Nanobody mutants against an SCP2 domain-containing protein

The binder covers a patch of strands and loops on an SCP2 domain-containing protein from Alphaproteobacteria, where exposed leucines lie beside a mix of acidic and basic side chains. All structures and binding outcomes here are computed, and none has been measured.

Target: MTSSEKLRHGTAAWFEMVGRAMCDAASHARLPNTLTVSLVERYTDGTALPNGLIQGLRFDIVSGSPTFRAGALPDERGDITIEITTAAARSLNLLLSTDPAYAATADHFLRSGAMRVDGDLSKLGAWLALVHDPIVARTL

Starting nanobody: EVQLVESGGGQVETGGSLRLSCQASGSVSLLRLMAWFRQRPGKEREFVATIKVSDGSTTYGSSVKGRFTISRDNAKSTVYLQMNSLKPEDTAVYYCYADTRRRSSWGQGTQVTVSS

Predicted starting complex, target first:
Amino acid sequence: MTSSEKLRHGTAAWFEMVGRAMCDAASHARLPNTLTVSLVERYTDGTALPNGLIQGLRFDIVSGSPTFRAGALPDERGDITIEITTAAARSLNLLLSTDPAYAATADHFLRSGAMRVDGDLSKLGAWLALVHDPIVARTL
Amino acid sequence: EVQLVESGGGQVETGGSLRLSCQASGSVSLLRLMAWFRQRPGKEREFVATIKVSDGSTTYGSSVKGRFTISRDNAKSTVYLQMNSLKPEDTAVYYCYADTRRRSSWGQGTQVTVSS
Repeated sequence: MTSSEKLRHGTAAWFEMVGRAMCDAASHARLPNTLTVSLVERYTDGTALPNGLIQGLRFDIVSGSPTFRAGALPDERGDITIEITTAAARSLNLLLSTDPAYAATADHFLRSGAMRVDGDLSKLGAWLALVHDPIVARTL
Repeated sequence: EVQLVESGGGQVETGGSLRLSCQASGSVSLLRLMAWFRQRPGKEREFVATIKVSDGSTTYGSSVKGRFTISRDNAKSTVYLQMNSLKPEDTAVYYCYADTRRRSSWGQGTQVTVSS
């Protein structure tokens, strides 16, 4: 279920779609009720969303229950923090995970500094691997 | 876990001032930042101001910069929002927010109404 309409990358509506997709996937993953972890993604060259926050999002799992907020505060960090340029984020969100270029492109951005990951993404859970391609399908 | 209780909301005339307070309790030694958000009628919740616990640095939303000041009393685990030169468009429910990196907490909100 979800909207069939595609959304422009980096808009408030796009981040809302991303956060909902993550929450839906996390909810279906039957996460342990002992899992509490947070993720913040912030665009390093991002502009303000209508709510005044920087392009990005915060995603929380608290005792296995997921929630999110579109947009990030300045210098906000989670247990995992992703800092990424708008251009790099757009590039990755237009490539399916099954595209051979996806992993090579992500690796390039990590090496060049266009993307930085602090913390251990695996702490969110294996379900995260299932979120990307549905997001790509809804991204312009 | 951190609990947040806002106070200081009320009704004030355009051009007036109010000071909001937010008392944090619980795991307050873990606080990394505190912030104010607001929700204006018919709008989504929006960022107002934030202060980092470690060094006191502050950032403001563009619509309130120069008029509002966030500050913190480290000894009392309390954050304040001094709101000056209030306008009708500042009418909103104001929410306190706290972050410990691992999890975030919201207060219940306090109503601010600015009359013409």

Numbering runs sequentially along each chain, without an antibody scheme. Mutations are always in the binder, and each mutant is compared with the parent, the best design so far.

1. With K52→L in CDR2 and S104→Q in CDR3, predicted affinity falls sharply. Leucine cannot keep K52's salt bridge to target D75, while S104 only grazes target R58 and D60. The mutant has no reliable pose, so its contacts are unknown.

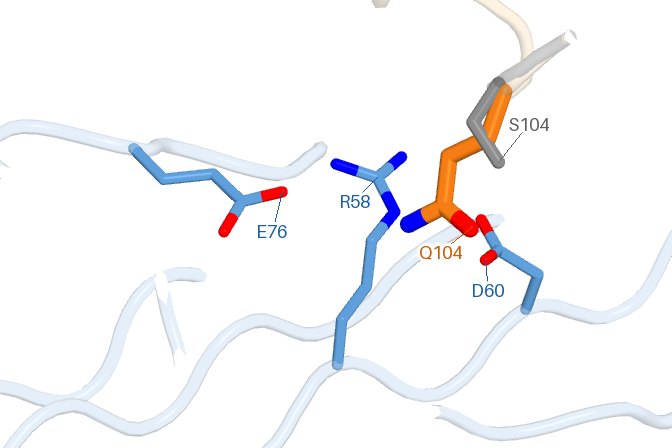
S104→Q, laid onto the parent's pose, near target R58, D60 and E76, with the old side chain gray, the new one orange and target residues blue. Each close-up shows one of several predicted models, with close polar atoms joined by dashes; a bond that most other predictions lack is treated as absent in the text.

2. Predicted affinity for R101→K, R102→E and S104→G, all in CDR3: a decline from the parent. R101 pairs with target D118, and R102 with target D79. Glutamate at 102 could turn attraction into repulsion, though no dependable pose confirms this.

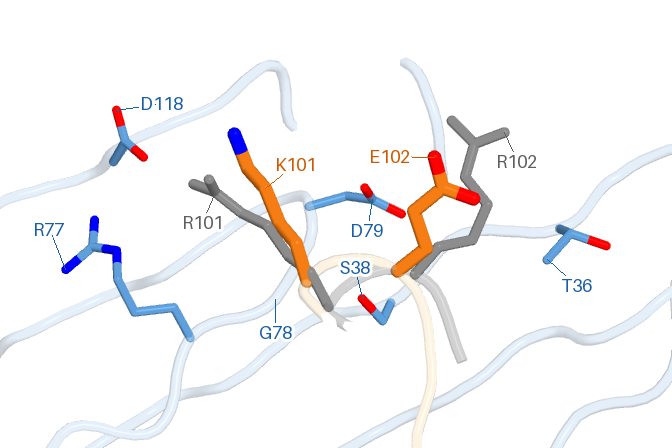
R101→K and R102→E near target T36, D79 and D118.

3. Binding is modelled for L33→Y and M34→T in CDR1, with K52→R and S104→P, which together hurt it badly. L33 rests against target L73, and M34 has no steady contact. Tyrosine adds bulk and proline restricts the backbone, but the placement is too uncertain to blame either.

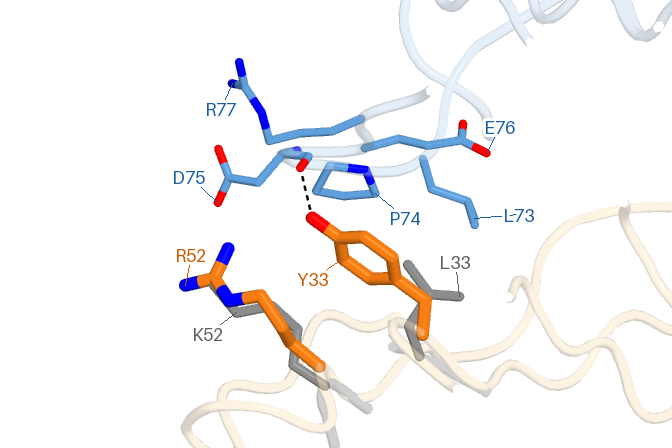
L33→Y and K52→R near target L73, P74 and D75.

4. When L31→I in CDR1, K52→S and S104→P go in, expected affinity drops steeply. L31 has no regular target partner, and serine cannot replace the charge facing target D75. Again no trustworthy pose emerges.

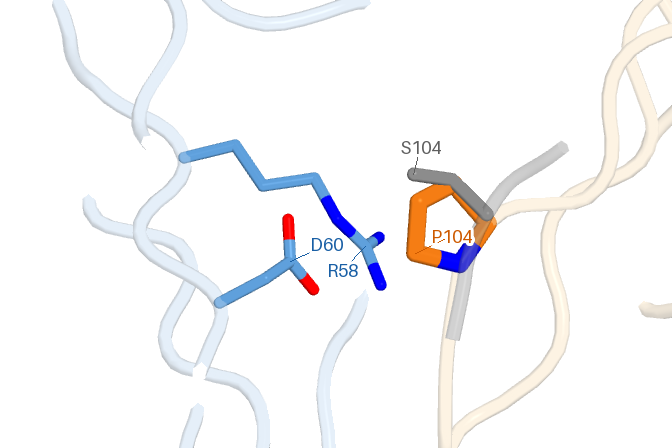
S104→P near target R58 and D60.

5. Computed affinity for V28→T and L33→R in CDR1: a large improvement. R33 keeps leucine's contact with target L73 and adds a hydrogen bond to the backbone of target P74. Arginine's long stem and polar tip plausibly suit both jobs, although T28, which makes no steady contact, may contribute. Elsewhere, binder D99 loses its salt bridge to target R58. This mutant becomes the parent.

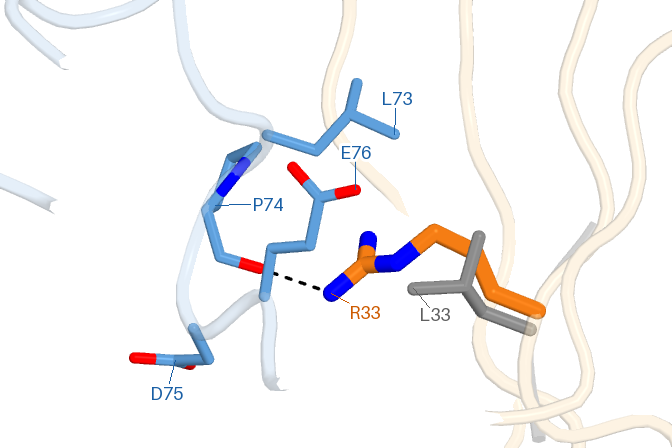
L33→R beside target L73, P74, D75 and E76.

6. Modelling R33→K with Y97→R and R102→S in CDR3 shows a severe loss of binding. In the parent, Y97 lies against target L73 and hydrogen-bonds to target R69 and E76. Losing that ring and R102's salt bridge could both matter, but the new pose is unresolved.

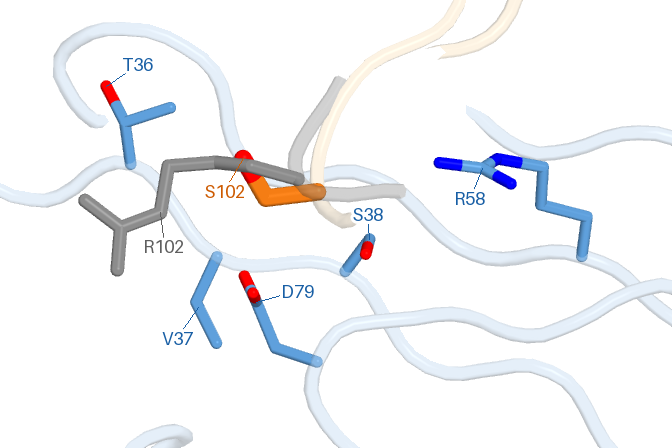
R102→S, laid onto the parent's pose, near target T36, S38 and D79.

7. With T50→S and T59→W in CDR2, plus R101→Y and R103→D in CDR3, predicted affinity falls far. W59 still meets target P74, and Y101 keeps a backbone bond to target S38. However, S50 loosens against target L73, Y97 loses that contact, and D103 only brushes target T36 and V62, where arginine packed. Poorer packing is a possible cause.

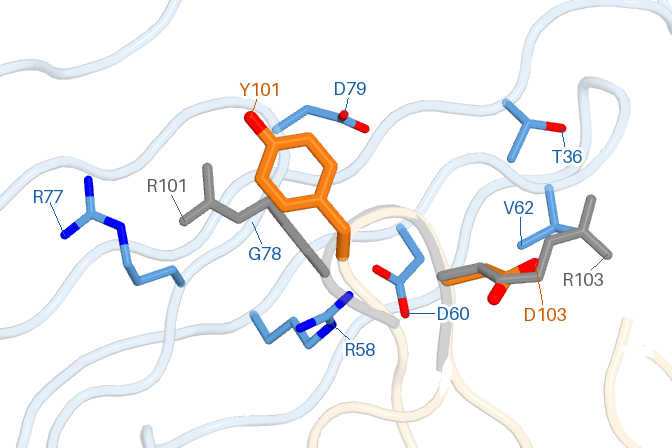
R101→Y and R103→D near target T36, V62, G78 and D79.

8. Predicted affinity for K52→R and R101→E: a large decline. R52 keeps the salt bridge to target D75. E101 replaces a like-charge encounter with target R77 by a salt bridge, while binder F37 loses contact with target R69. These mostly favorable contacts do not explain the result.

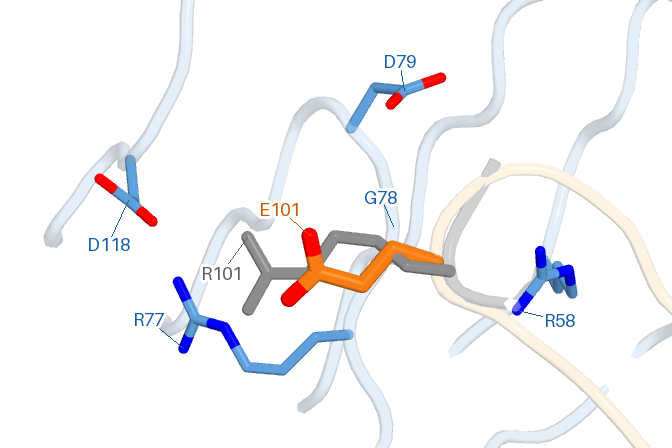
R101→E near target R58, R77 and D79.

9. Binding is computed for K52→Q, T59→V, Y97→R and R103→D, which weaken it greatly. The set removes the charge facing target D75, the ring on target L73 and the long side chain over target T36 and V62. No credible pose shows what replaces them.

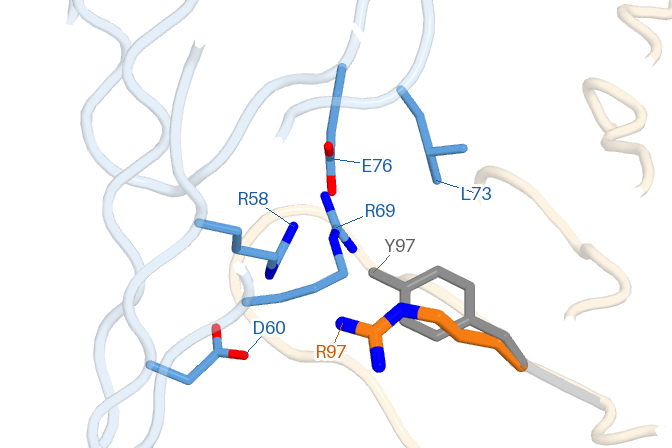
Y97→R, laid onto the parent's pose, near target R69, L73 and E76.

10. When M34→E, T58→Q in CDR2, R101→E and R103→I go in, predicted affinity rises. Neither 34 nor 58 steadily touches the target. E101 keeps its backbone bonds to target S38 and R58 and removes the like-charge encounter with target R77. I103 offers a compact nonpolar surface to target T36 but leaves target V62. Since mutant 8 also carries E101, charge relief alone seems insufficient. All four mutations carry forward.

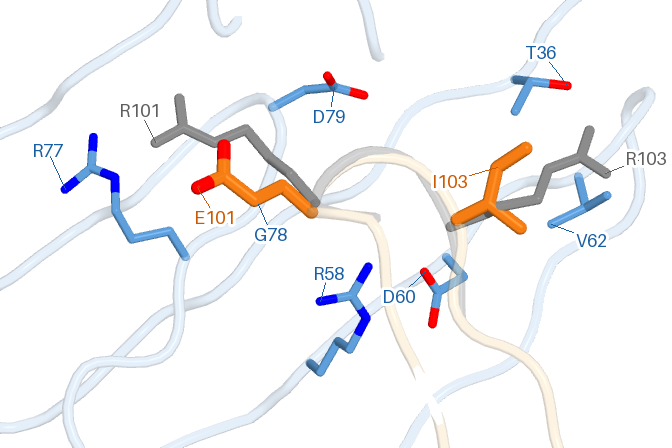
R101→E and R103→I near target T36, R58, V62 and R77.

11. Expected affinity for L30→P in CDR1 and K52→R: no real departure from the parent. Position 30 has no steady contact before or after, and arginine preserves the salt bridge to target D75, as suits a swap of positive charges. The parent stays.

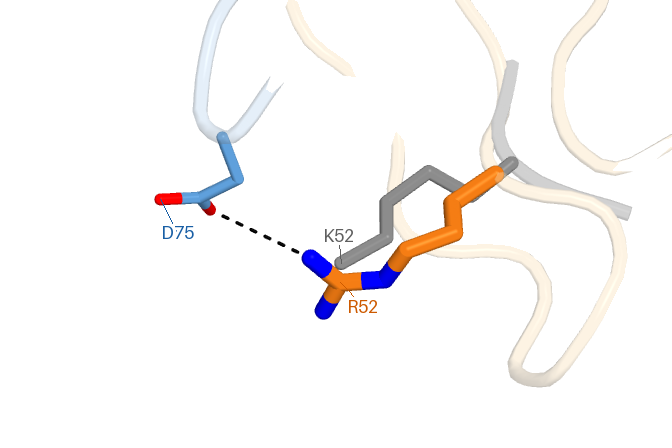
K52→R beside target D75.

12. Binding is modelled for R33→P, T50→D and R102→H, which hurt it severely. Proline lacks the arm that reaches target P74, aspartate brings charge near the nonpolar target L73, and mostly neutral histidine is a poor partner for target D79. Without a reliable pose, these remain inferences.

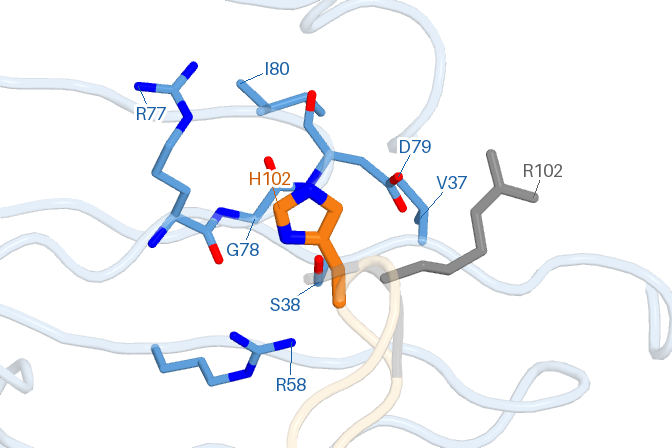
R102→H, laid onto the parent's pose, near target S38, R58 and D79.

13. With R33→Y, K52→S, E101→R and S104→P, computed affinity drops sharply. The binder docks differently, with Y33 on target S122 and R101 bonded through its backbone to target L121. The old bonds to target P74, D75 and D60 are gone, and their combined loss may release the original pose.

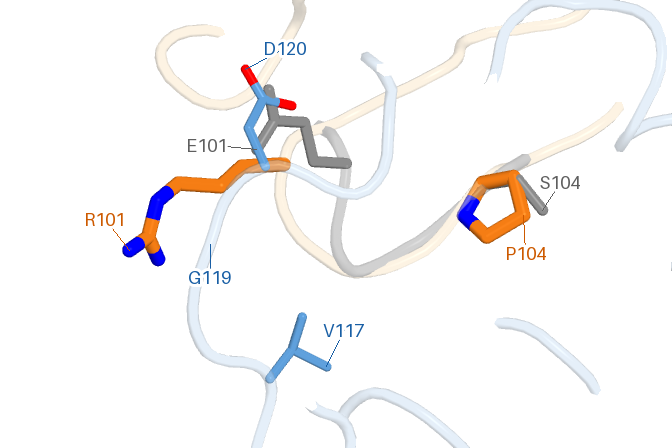
E101→R and S104→P near target V117, G119 and D120, with the parent laid onto the new pose.

14. Predicted affinity for R33→K, K52→D, Y97→F and S104→G: a steep decline. K33 and F97 still touch target L73 but lack the hydrogen bonds to target P74, R69 and E76. D52 and G104 make no steady contact. The pose shifts, breaking the backbone bond from framework F47 to target N51, which suggests that the polar contacts help position the binder.

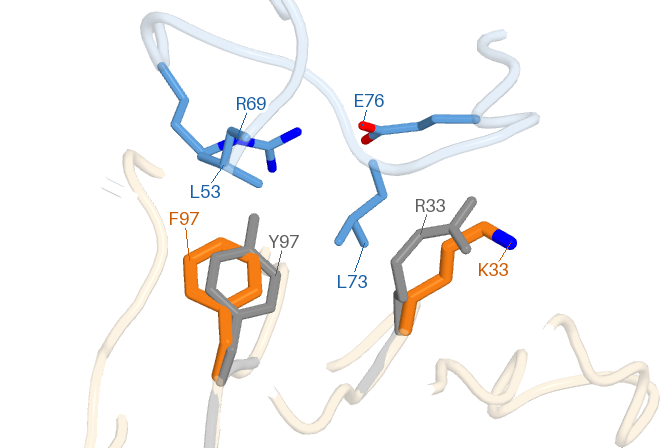
Y97→F and R33→K near target L53, R69, L73 and E76, with the parent laid onto the new pose.

15. Modelling T50→S, T59→Y and E101→L shows much weaker binding. L101 retains the backbone bonds to target S38 and R58, Y59 stays on target P74, and S50 grazes target L73. The cost may be indirect, as Y97 loses target L73 and E76, and I103 moves from target T36 to V62.

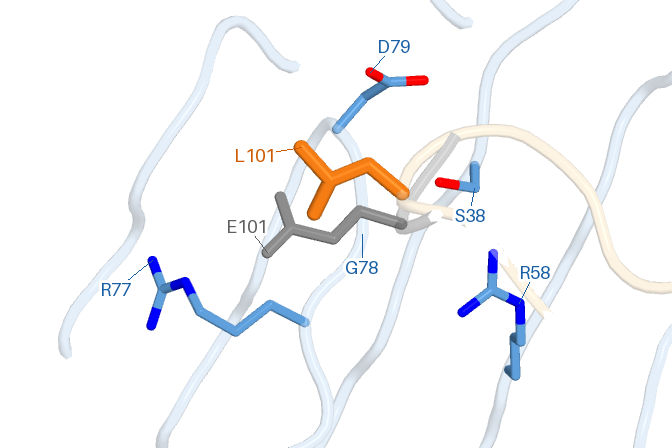
E101→L near target S38, R58, R77 and G78.

16. When T59→I, Y97→W and D99→N in CDR3 go in, expected affinity falls heavily. I59 keeps target P74, and N99 trades a like-charge encounter with target E76 for a bond to the backbone of target R77. W97 packs against target L73 and E76 without tyrosine's hydrogen bonds, and E101 loses target R58, R77 and G78. The larger ring may unsettle CDR3.

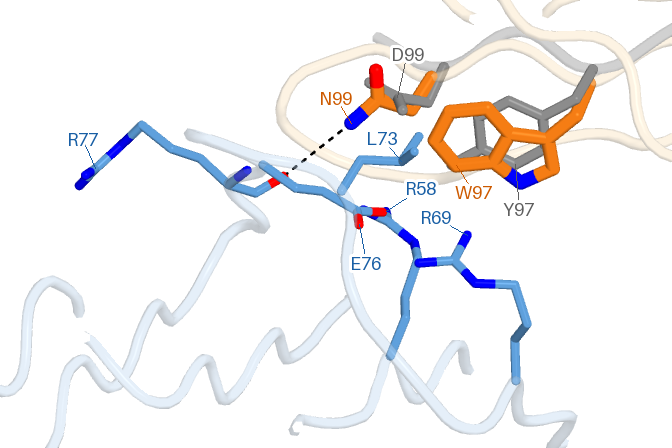
Y97→W and D99→N near target R69, L73, E76 and R77.

17. Computed affinity for K52→A, D99→N and R102→E: a large decline. The mutations remove the positive partners of target D75 and D79, which may outweigh any relief near target E76. The pose is too uncertain to tell.

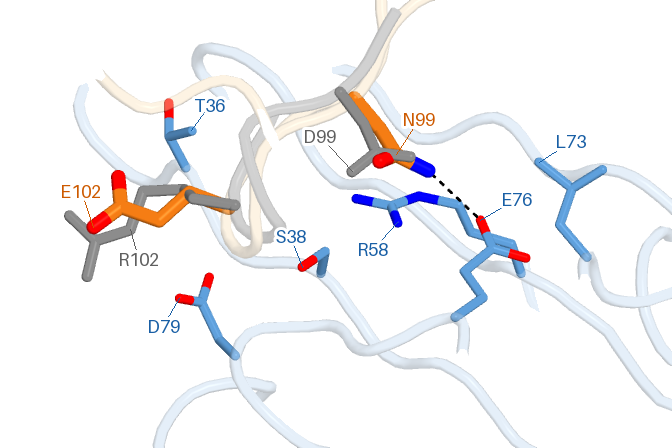
R102→E and D99→N near target T36, E76 and D79.

18. Binding is modelled for K52→R, S54→D in CDR2 and S104→L, which together help it. L104 gives up serine's hydrogen bond to target D60 and packs against target R58, perhaps using the arginine's nonpolar stem. Neither R52 nor D54 holds a steady contact, so the bridge to target D75 appears dispensable here. The three contributions cannot be separated, and all are kept.

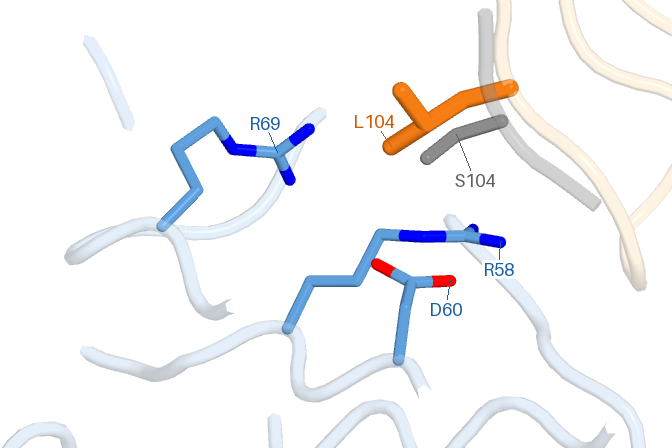
S104→L near target R58, D60 and R69.

Mutant 18 is the best design overall, with a confidently modelled interface and predicted binding far better than the start. It carries V28→T, L33→R, M34→E, K52→R, S54→D, T58→Q, R101→E, R103→I and S104→L.

Final nanobody: EVQLVESGGGQVETGGSLRLSCQASGSTSLLRREAWFRQRPGKEREFVATIRVDDGSQTYGSSVKGRFTISRDNAKSTVYLQMNSLKPEDTAVYYCYADTERILSWGQGTQVTVSS

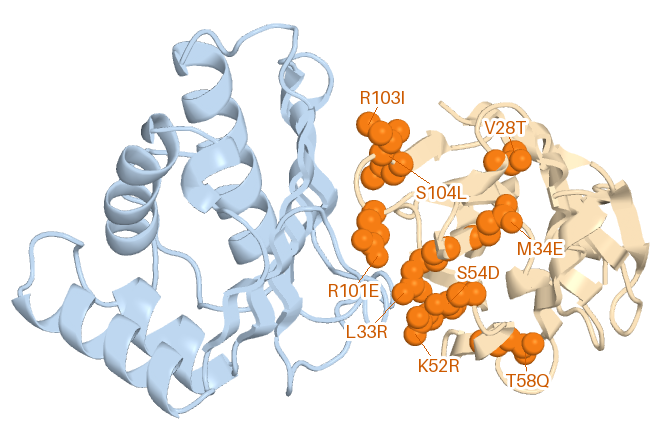
The final complex, with the target pale blue, the binder pale orange and side chains that differ from the start as orange spheres.

The predictions favor a binder that surrounds target L53 and L73 with aromatic side chains: framework F37 and F47 on both, and Y97 on L73. They favor arginine at 33, reaching the backbone of target P74, and threonines at 50 and 59 against that proline. In CDR3, the preferred arrangement has backbone bonds from E101 to target S38 and R58, a positive R102 facing target D79, and nonpolar side chains at 103 and 104 on target T36 and R58.

The predictions argue against replacing R33, Y97 or R102, removing the positive charge at 52, or placing aspartate at 103 or proline at 104. Every mutant doing so fares worse, but each carries several mutations, so these cautions apply most firmly to the combinations tried.